Scientist: A tryptophan on a loop stands out at this site on the DUF488 domain-containing protein from Thermodesulfobacteriota.

The target sequence is: MSIENSFFSSKAPKERKVCIAKWHRNWSGPRAERFAPSDPNAVDWKAAYRKELESRFPTPSSLRLYLQEIEKRTPDPILCCFELNPEECHRRVLAAFIKENINLDVPEWNGRRHDGQFSLLP

The starting 64-residue minibinder is: MTVEEIVRRVMEEEEGFKSGEARAHRLARLARREGLSAEESDRAMEETSREALAREREREARAQ

Here is the predicted structure of the unmutated complex.
């Protein structure tokens, strides 16, 4: 199972993109609504979103089952939101949650990883 | 109101947002109030996200 993060306008393969944003109005592809945050204005939004994830996925098995449902529709899914900077996006909190609960790395998608060259540009 | 005008207004408020999701929430409410189509709203989201990254990179560069 391979799962990555990105943003909607990235060059990542469109057929692998799965929406985890709440306000993408015209997304016709698959959505993982249980990964979308419900309280974007919380004072400590990272902690609030982490608590939402813990409530929605109280066991590692519940998280694994949901990821399997996503992968069934979209093999090797790329979880996308609007923010180009992952540090301001809930997808970084989600990646940490998945790593901590089922020990699965969810890196940012990097198209250069498969070119035989690796760019270090910011 | 055009996509460009909505992006400008939201980015004028940038320092007041705790996260990209809070900014997206504000933009979504404004786009709905101003009658933007779904396509226009999504485009505004992408342009705002692009502008926010550009501003963050500029701030990082000046701090170095």
């Amino acid at each position: 199972m391979s799962i990555e993060n990105s943003f909607f306008s990235s060059k990542a393969p469109k057929e692998r993109k799965v929406c985890i944003a709440k306000w993408h109005r015209n997304w016709s592809g698959p959505r993982a609504e249980r990964f979308a945050p419900s309280d974007p204005n919380a004072v400590d939004w990272k902690a609030a979103y982490r608590k939402e994830l813990e409530s929605r996925f109280p066991t590692p098995s519940s998280l694994r089952l949901y990821l399997q449902e996503i992968e069934k529709r979209t093999p090797d899914p790329i979880l996308c939101c609007f923010e180009l900077n992952p540090e301001e996006c809930h997808r970084r909190v989600l990646a940490a949650f998945i790593k901590e609960n089922i020990n699965l790395d969810v890196p940012e998608w990097n198209g250069r990883r498969h070119d035989g060259q690796f760019s270090l540009l910011p | 109101m055009t996509v460009e005008e909505i992006v400008r207004r939201v980015m004028e408020e940038e320092e007041g947002f705790k996260s990209g999701e809070a900014r997206a929430h504000r933009l979504a409410r404004l786009a709905r109030r101003e009658g933007l189509s779904a396509e226009e709203s999504d485009r505004a989201m992408e342009e705002t996200s692009r502008e926010a990254l550009a501003r963050e990179r500029e701030r990082e560069a000046r701090a170095q």

Colleague: That is target Trp23, which lies against the binder's second helix. All structures and outcomes here are computed, and would take experiments to confirm.

Scientist: Call the best design so far the reference. The first step changes binder Ser19 to Asn, Glu21 to Asp and Glu56 to Gln. What happens?

Colleague: Loop residue Ser19 rests on target Trp45. Glu21, in the second helix, meets target Pro37, Pro40, Glu83 and His90, while Glu56, in the third, grazes target Asn85. The modelled interface improves, making this the reference. Asn19 and Asp21 add hydrogen bonds to the target backbone at Pro40 and His90, respectively. These may explain the gain, though no mutation is isolated.

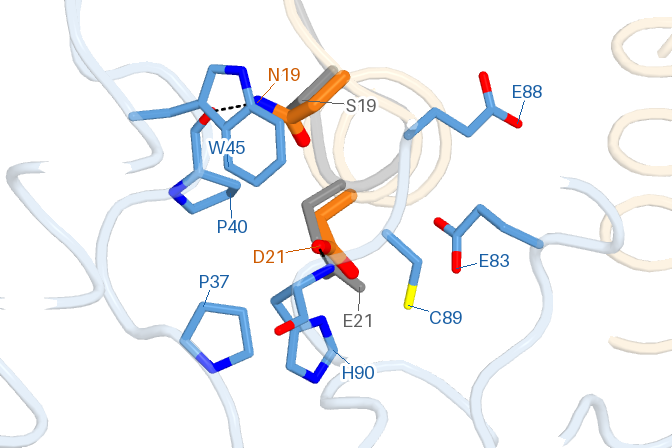
Glu21 to Asp and Ser19 to Asn, old side chains gray and new orange, with target Pro40, Trp45 and His90 in blue. Each close-up shows one of several predicted models, with close polar atoms joined by dashes; only those that persist from model to model count as bonds in the text.

Scientist: What about Ala22 to Gln, Arg32 to His and Leu53 to Gly?

Colleague: On the second helix, Ala22 touches target Pro40 and Arg32 sits near the similarly charged target Arg25. Leu53, on the third, contacts target Leu84. The modelled interface deteriorates sharply, leaving no reliable placement for the binder. Glycine may both remove packing and loosen the helix.

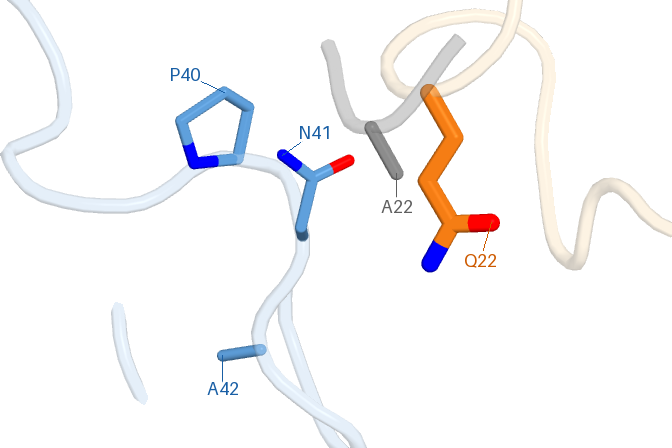
Ala22 to Gln beside target Pro40, Asn41 and Ala42.

Scientist: And Asp21 to Tyr, Ala38 to Glu and Arg50 to Tyr?

Colleague: Asp21 hydrogen-bonds to target His90. On the third helix, Ala38 lies against target Arg25 and Asn26, and Arg50 skims target Leu84. There is a large deterioration, and the binding arrangement becomes uncertain. Tyrosine at 21 plausibly cannot reproduce aspartate's polar contacts.

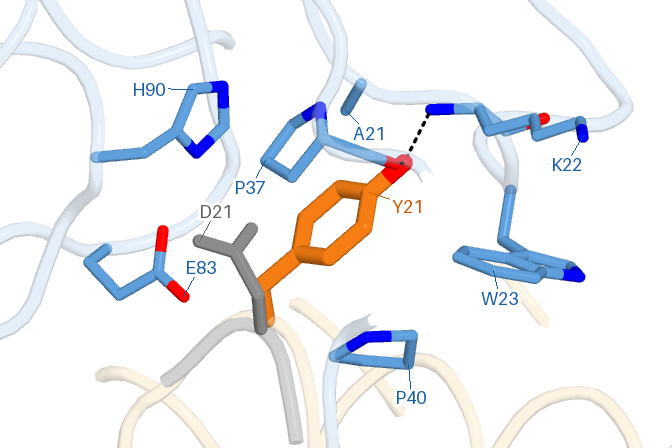
Asp21 to Tyr among target Trp23, Pro40 and His90.

Scientist: How do Asn19 to Leu, Arg23 to Tyr and Leu53 to Lys fare?

Colleague: Asn19 bonds to target Pro40's backbone, second-helix Arg23 forms a salt bridge with target Glu88, and Leu53 meets target Leu84. The modelled interface deteriorates badly. No new contacts can be trusted, but losing two polar links could contribute.

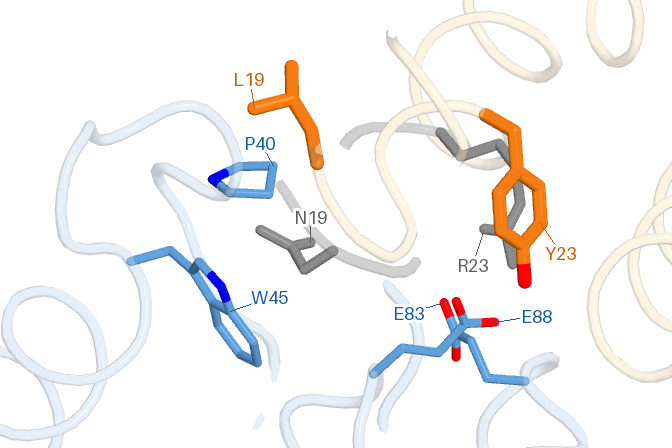
Asn19 to Leu and Arg23 to Tyr, overlaid on the reference pose near target Pro40 and Glu88.

Scientist: Suppose we change Asp21 to Leu, Leu36 to Pro and Arg50 to Met.

Colleague: Asp21 bonds to target His90, the loop backbone at Leu36 bonds to target Arg25, and Arg50 brushes target Leu84. The deterioration is severe, with no dependable pose. Leucine lacks aspartate's hydrogen bonding, and proline may distort the loop.

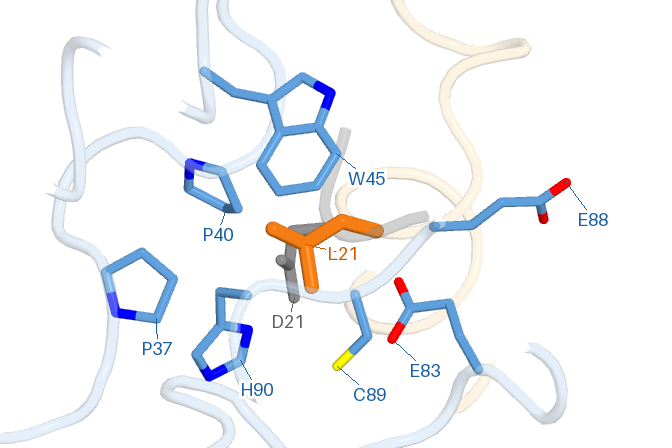
Asp21 to Leu with target Pro37, Pro40 and His90.

Scientist: What follows from Gly20 to Ala, Glu39 to Gln and Glu46 to Leu?

Colleague: Gly20 begins the second helix, bonding backbone to backbone with target Glu88. On the third, Glu39 bonds to target Asn26 and Glu46 touches target Phe82. The modelled interface deteriorates greatly, and placement is unresolved. Even a methyl group might crowd the close approach at 20.

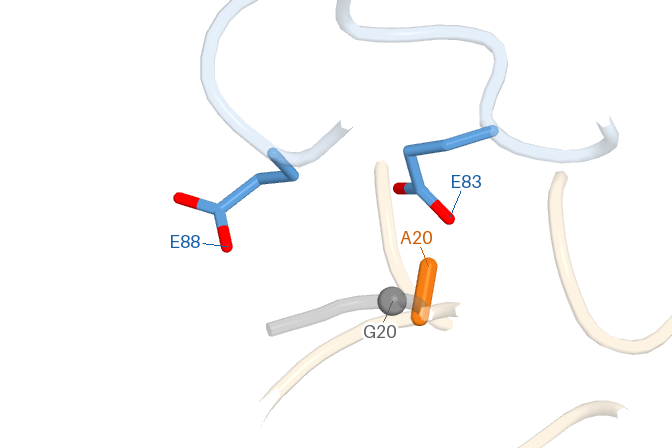
Gly20 to Ala near target Glu83 and Glu88.

Scientist: And Gly20 to Ala with Lys18 to Glu and Leu53 to Glu?

Colleague: Lys18's loop backbone bonds to target Trp45, while Gly20 and Leu53 meet target Glu88 and Leu84. Again the deterioration is large, without a credible pose. The shared alanine is suspect, though target Glu83 and Glu88 could also repel the added acids.

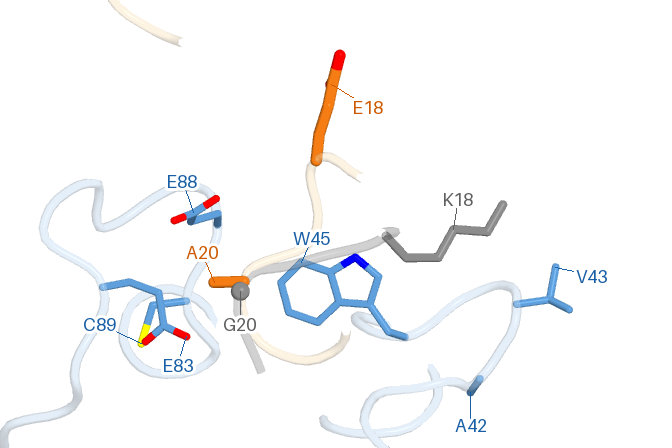
Lys18 to Glu and Gly20 to Ala, overlaid on the reference pose by target Trp45 and Glu88.

Scientist: Consider Ala22 to Leu, Arg23 to Leu and Arg32 to Pro.

Colleague: Their target neighbours are Pro40, Glu88 and Arg25, respectively. The modelled interface deteriorates steeply, and the binder has no settled position. Leucine cannot keep the salt bridge, and proline probably disrupts the second helix.

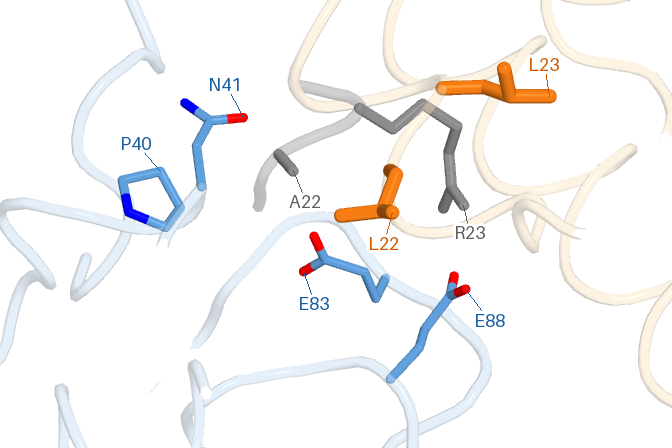
Ala22 to Leu and Arg23 to Leu, overlaid on the reference pose beside target Pro40 and Glu88.

Scientist: What of Lys18 to Trp, Asp21 to Ile and Asp42 to Tyr?

Colleague: Lys18 and Asp21 engage target Trp45 and His90. Third-helix Asp42 bonds to target His24 and the backbone of target Arg25 and Asn26. A major deterioration leaves the contacts unclear. Replacing both aspartates may undo two separate polar attachments.

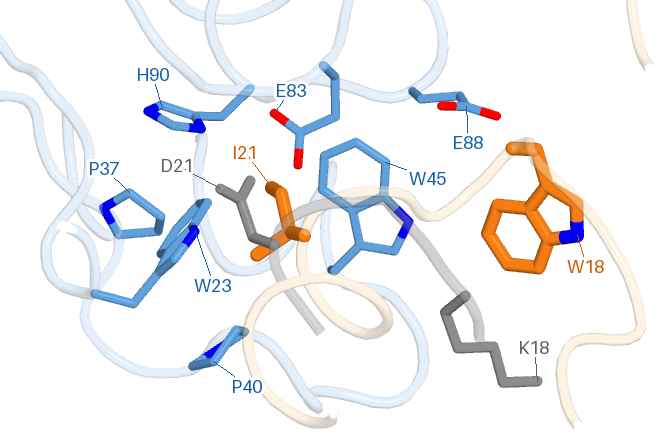
Asp21 to Ile and Lys18 to Trp with target Pro40, Trp45 and His90.

Scientist: How about Asn19 to Gln and Arg23 to Lys?

Colleague: Asn19 contacts target Pro40 and Trp45, and Arg23 pairs with target Glu88. The modelled interface deteriorates sharply, with no convincing placement. Both mutations preserve the general chemistry, so reach and geometry may matter at one or both positions.

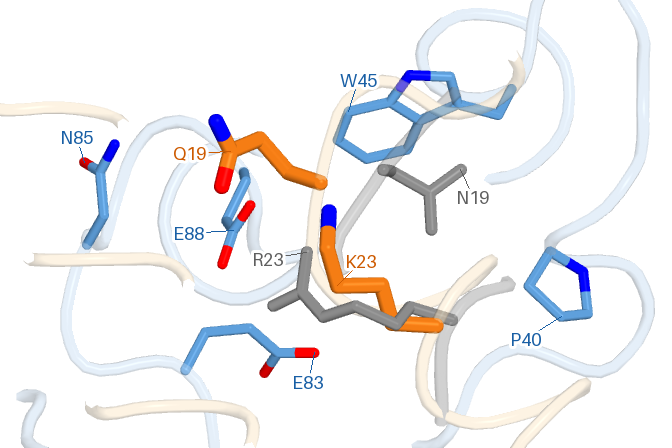
Asn19 to Gln and Arg23 to Lys, overlaid on the reference pose near target Trp45 and Glu88.

Scientist: Take Ala22 to Ser, Ala24 to Lys and Asp42 to Glu.

Colleague: These second-helix alanines touch target Pro40 and Trp23, respectively, and Asp42 holds the target loop from His24 to Asn26. The deterioration is large and the pose doubtful. Lysine might crowd the tryptophan, or glutamate overreach its partners.

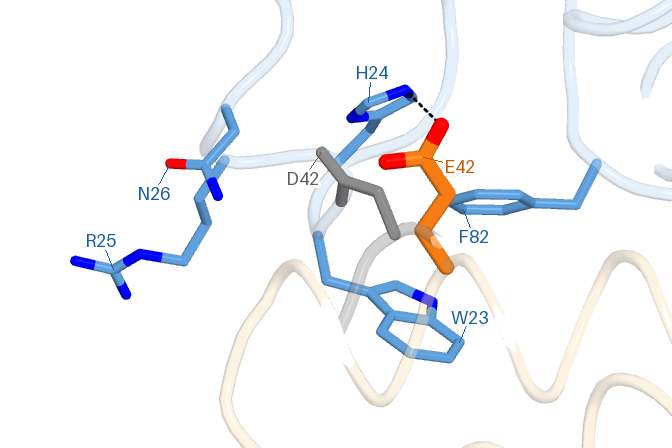
Asp42 to Glu beside target His24, Arg25 and Asn26.

Scientist: And Ala24 to Gly with Asp42 to Leu?

Colleague: Ala24 rests on target Trp23, and Asp42 bonds to that same loop. Here too the modelled interface deteriorates severely. No reliable arrangement emerges, perhaps because glycine removes packing and leucine removes hydrogen bonds.

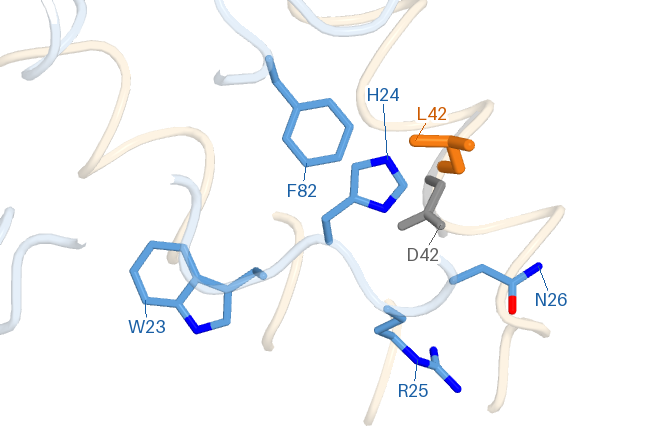
Asp42 to Leu, overlaid on the reference pose by target His24, Arg25 and Asn26.

Scientist: What comes of Lys18 to Asp, Ala38 to Gln and Ser49 to Met?

Colleague: Lys18 bonds to target Trp45, Ala38 touches target Arg25 and Asn26, and third-helix Ser49 bonds to target Phe82's backbone. The modelled interface deteriorates greatly. Without a trustworthy pose, the contacts cannot say why.

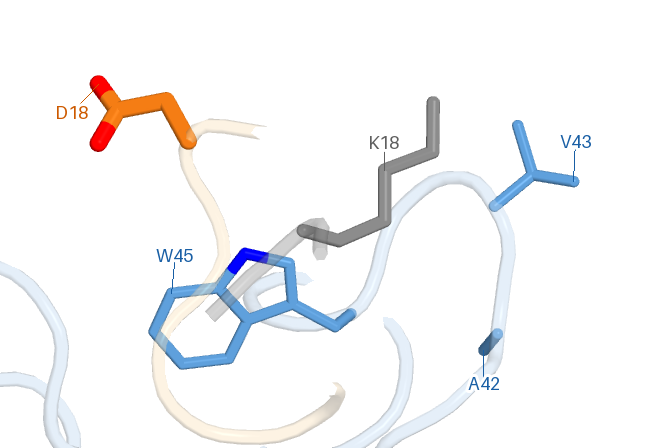
Lys18 to Asp, overlaid on the reference pose near target Ala42, Val43 and Trp45.

Scientist: Now Gly20 to Thr, Asp21 to Phe and Ser49 to Arg?

Colleague: The originals hydrogen-bond to target Glu88, His90 and Phe82, respectively. This step brings a steep deterioration and an uncertain placement. Branched threonine and nonpolar phenylalanine may fit poorly where the second helix begins.

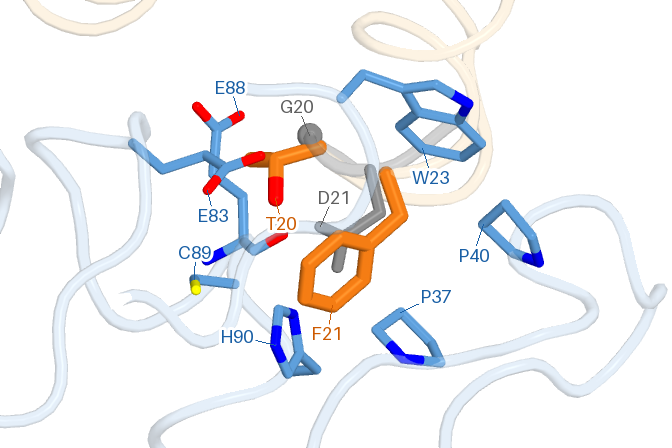
Asp21 to Phe and Gly20 to Thr, overlaid on the reference pose with target Glu88 and His90.

Scientist: And Asn19 to Leu, Asp21 to Met and Gln56 to Glu?

Colleague: Asn19 and Asp21 bond to target Pro40 and His90, while Gln56 just reaches target Asn85. The modelled interface deteriorates badly, with no clear pose. Lost side-chain hydrogen bonds at 19 and 21 are a plausible cause.

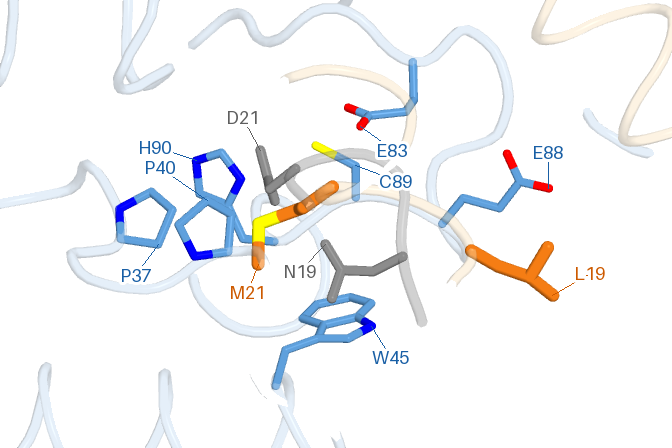
Asp21 to Met and Asn19 to Leu among target Pro40, Trp45 and His90.

Scientist: What about His25 to Gln, Ala28 to Asp and Ser49 to Met?

Colleague: Second-helix His25 and Ala28 lie against target Trp23, with His25 also bonding to target Asn41. Ser49 bonds to target Phe82's backbone. The modelled interface improves, and all three mutations join the reference.

Gln25 and Asp28 keep their predecessors' contacts, while Met49 trades the hydrogen bond for packing against target Phe8, His24 and Phe82. The binder shifts: Gly20's backbone bond moves from target Glu88 to Glu83, and Lys18 now leans on target Trp45 instead of bonding to it. Flexible, nonpolar methionine probably suits those three rings, but it also appears in a step that deteriorates greatly, so it guarantees nothing.

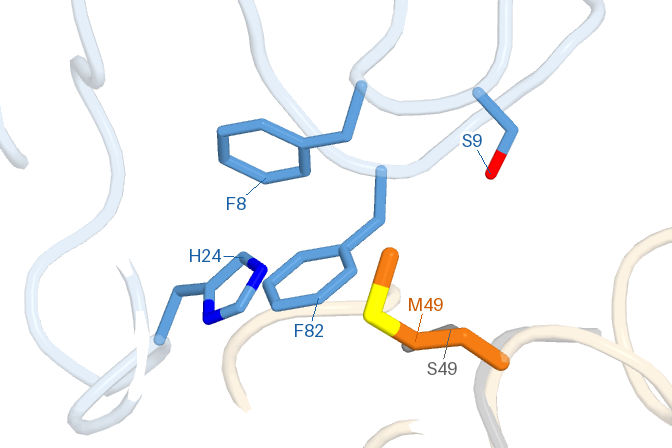
Ser49 to Met with target Phe8, His24 and Phe82, the old binder overlaid on the new pose.

Scientist: How do Asp28 to Tyr and Gln56 to Tyr fare?

Colleague: Asp28 touches target Trp23, and Gln56 now rests on target Leu84 and bonds to its backbone. The modelled interface deteriorates, so the reference stands. Tyr28 contacts target Trp23 and Arg25, and Tyr56 contacts target Leu84 and Asn85 without the hydrogen bond. Binder Met45 also leaves target His24. Those losses may outweigh the added packing.

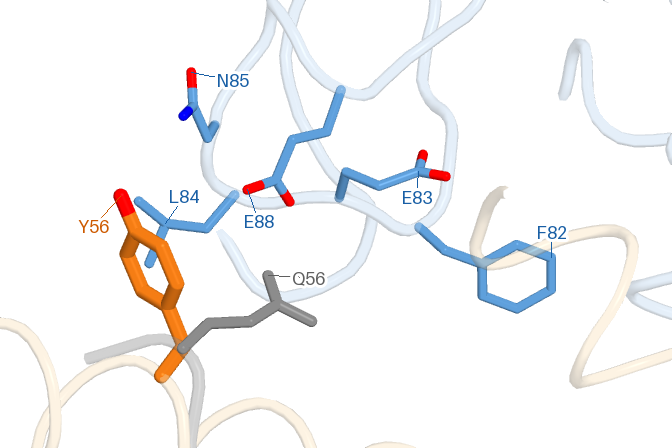
Gln56 to Tyr beside target Leu84 and Asn85.

Scientist: And Glu51 to Gln with Glu60 to Leu?

Colleague: Both are on the third helix. Glu51 has no consistent target partner, and Glu60 sits near target Glu88. The modelled interface improves, and both mutations are kept. Gln51 still makes no lasting contact and Leu60 only grazes target Leu84, so reduced charge repulsion seems a likelier reason than packing.

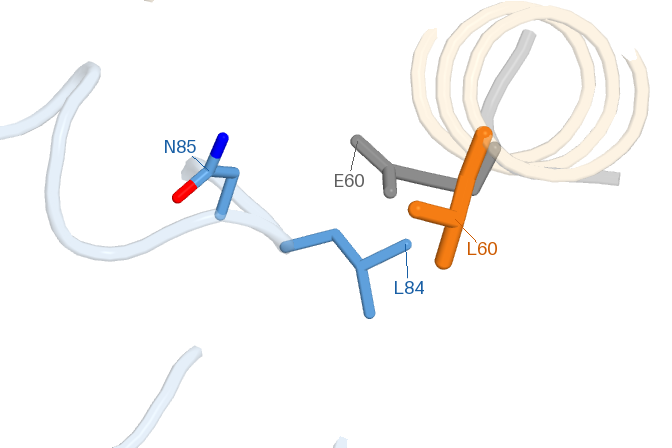
Glu60 to Leu near target Leu84 and Asn85.

Scientist: Which design is best overall?

Colleague: That one, whose modelled interface is confident and greatly improved over the start. It carries Asn19, Asp21, Gln25, Asp28, Met49, Gln51, Gln56 and Leu60.

Its sequence is: MTVEEIVRRVMEEEEGFKNGDARAQRLDRLARREGLSAEESDRAMEETMRQALARQRERLARAQ

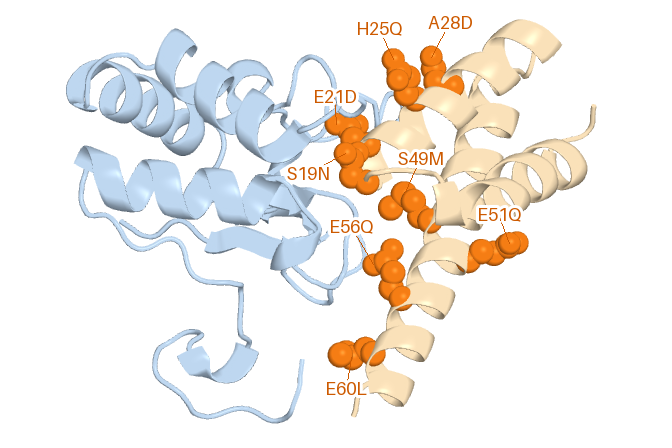
The final complex, target pale blue and binder pale orange, with side chains that differ from the start as orange spheres.

Scientist: So what does this target want from a binder?

Colleague: The predictions favor short polar side chains that reach its loop backbones. In the final model, Asn19 bonds to target Pro40 and Asp21 now bonds to target Lys22 and Trp23. Beside them, Lys18 bonds to target Asn41 through Val43, and Gly20 to target Glu83. Small Ala24 joins Gln25 and Asp28 against target Trp23.

Along the third helix, they favor nonpolar packing between polar ends. Met45 meets target His24, Met49 meets target Phe8, His24 and Phe82, and Leu53 meets target Phe7 and Leu84. On either side, Asp42 bonds to target Asn26 and Gln56 to target Leu84's backbone.

They disfavor hydrophobic or aromatic residues at binder positions 21 and 42, leucine at 19, enlarging Gly20, replacing Arg23 or Ala24, and probably an acid at 60, near target Glu88. Since every step combines mutations, each preference remains an inference.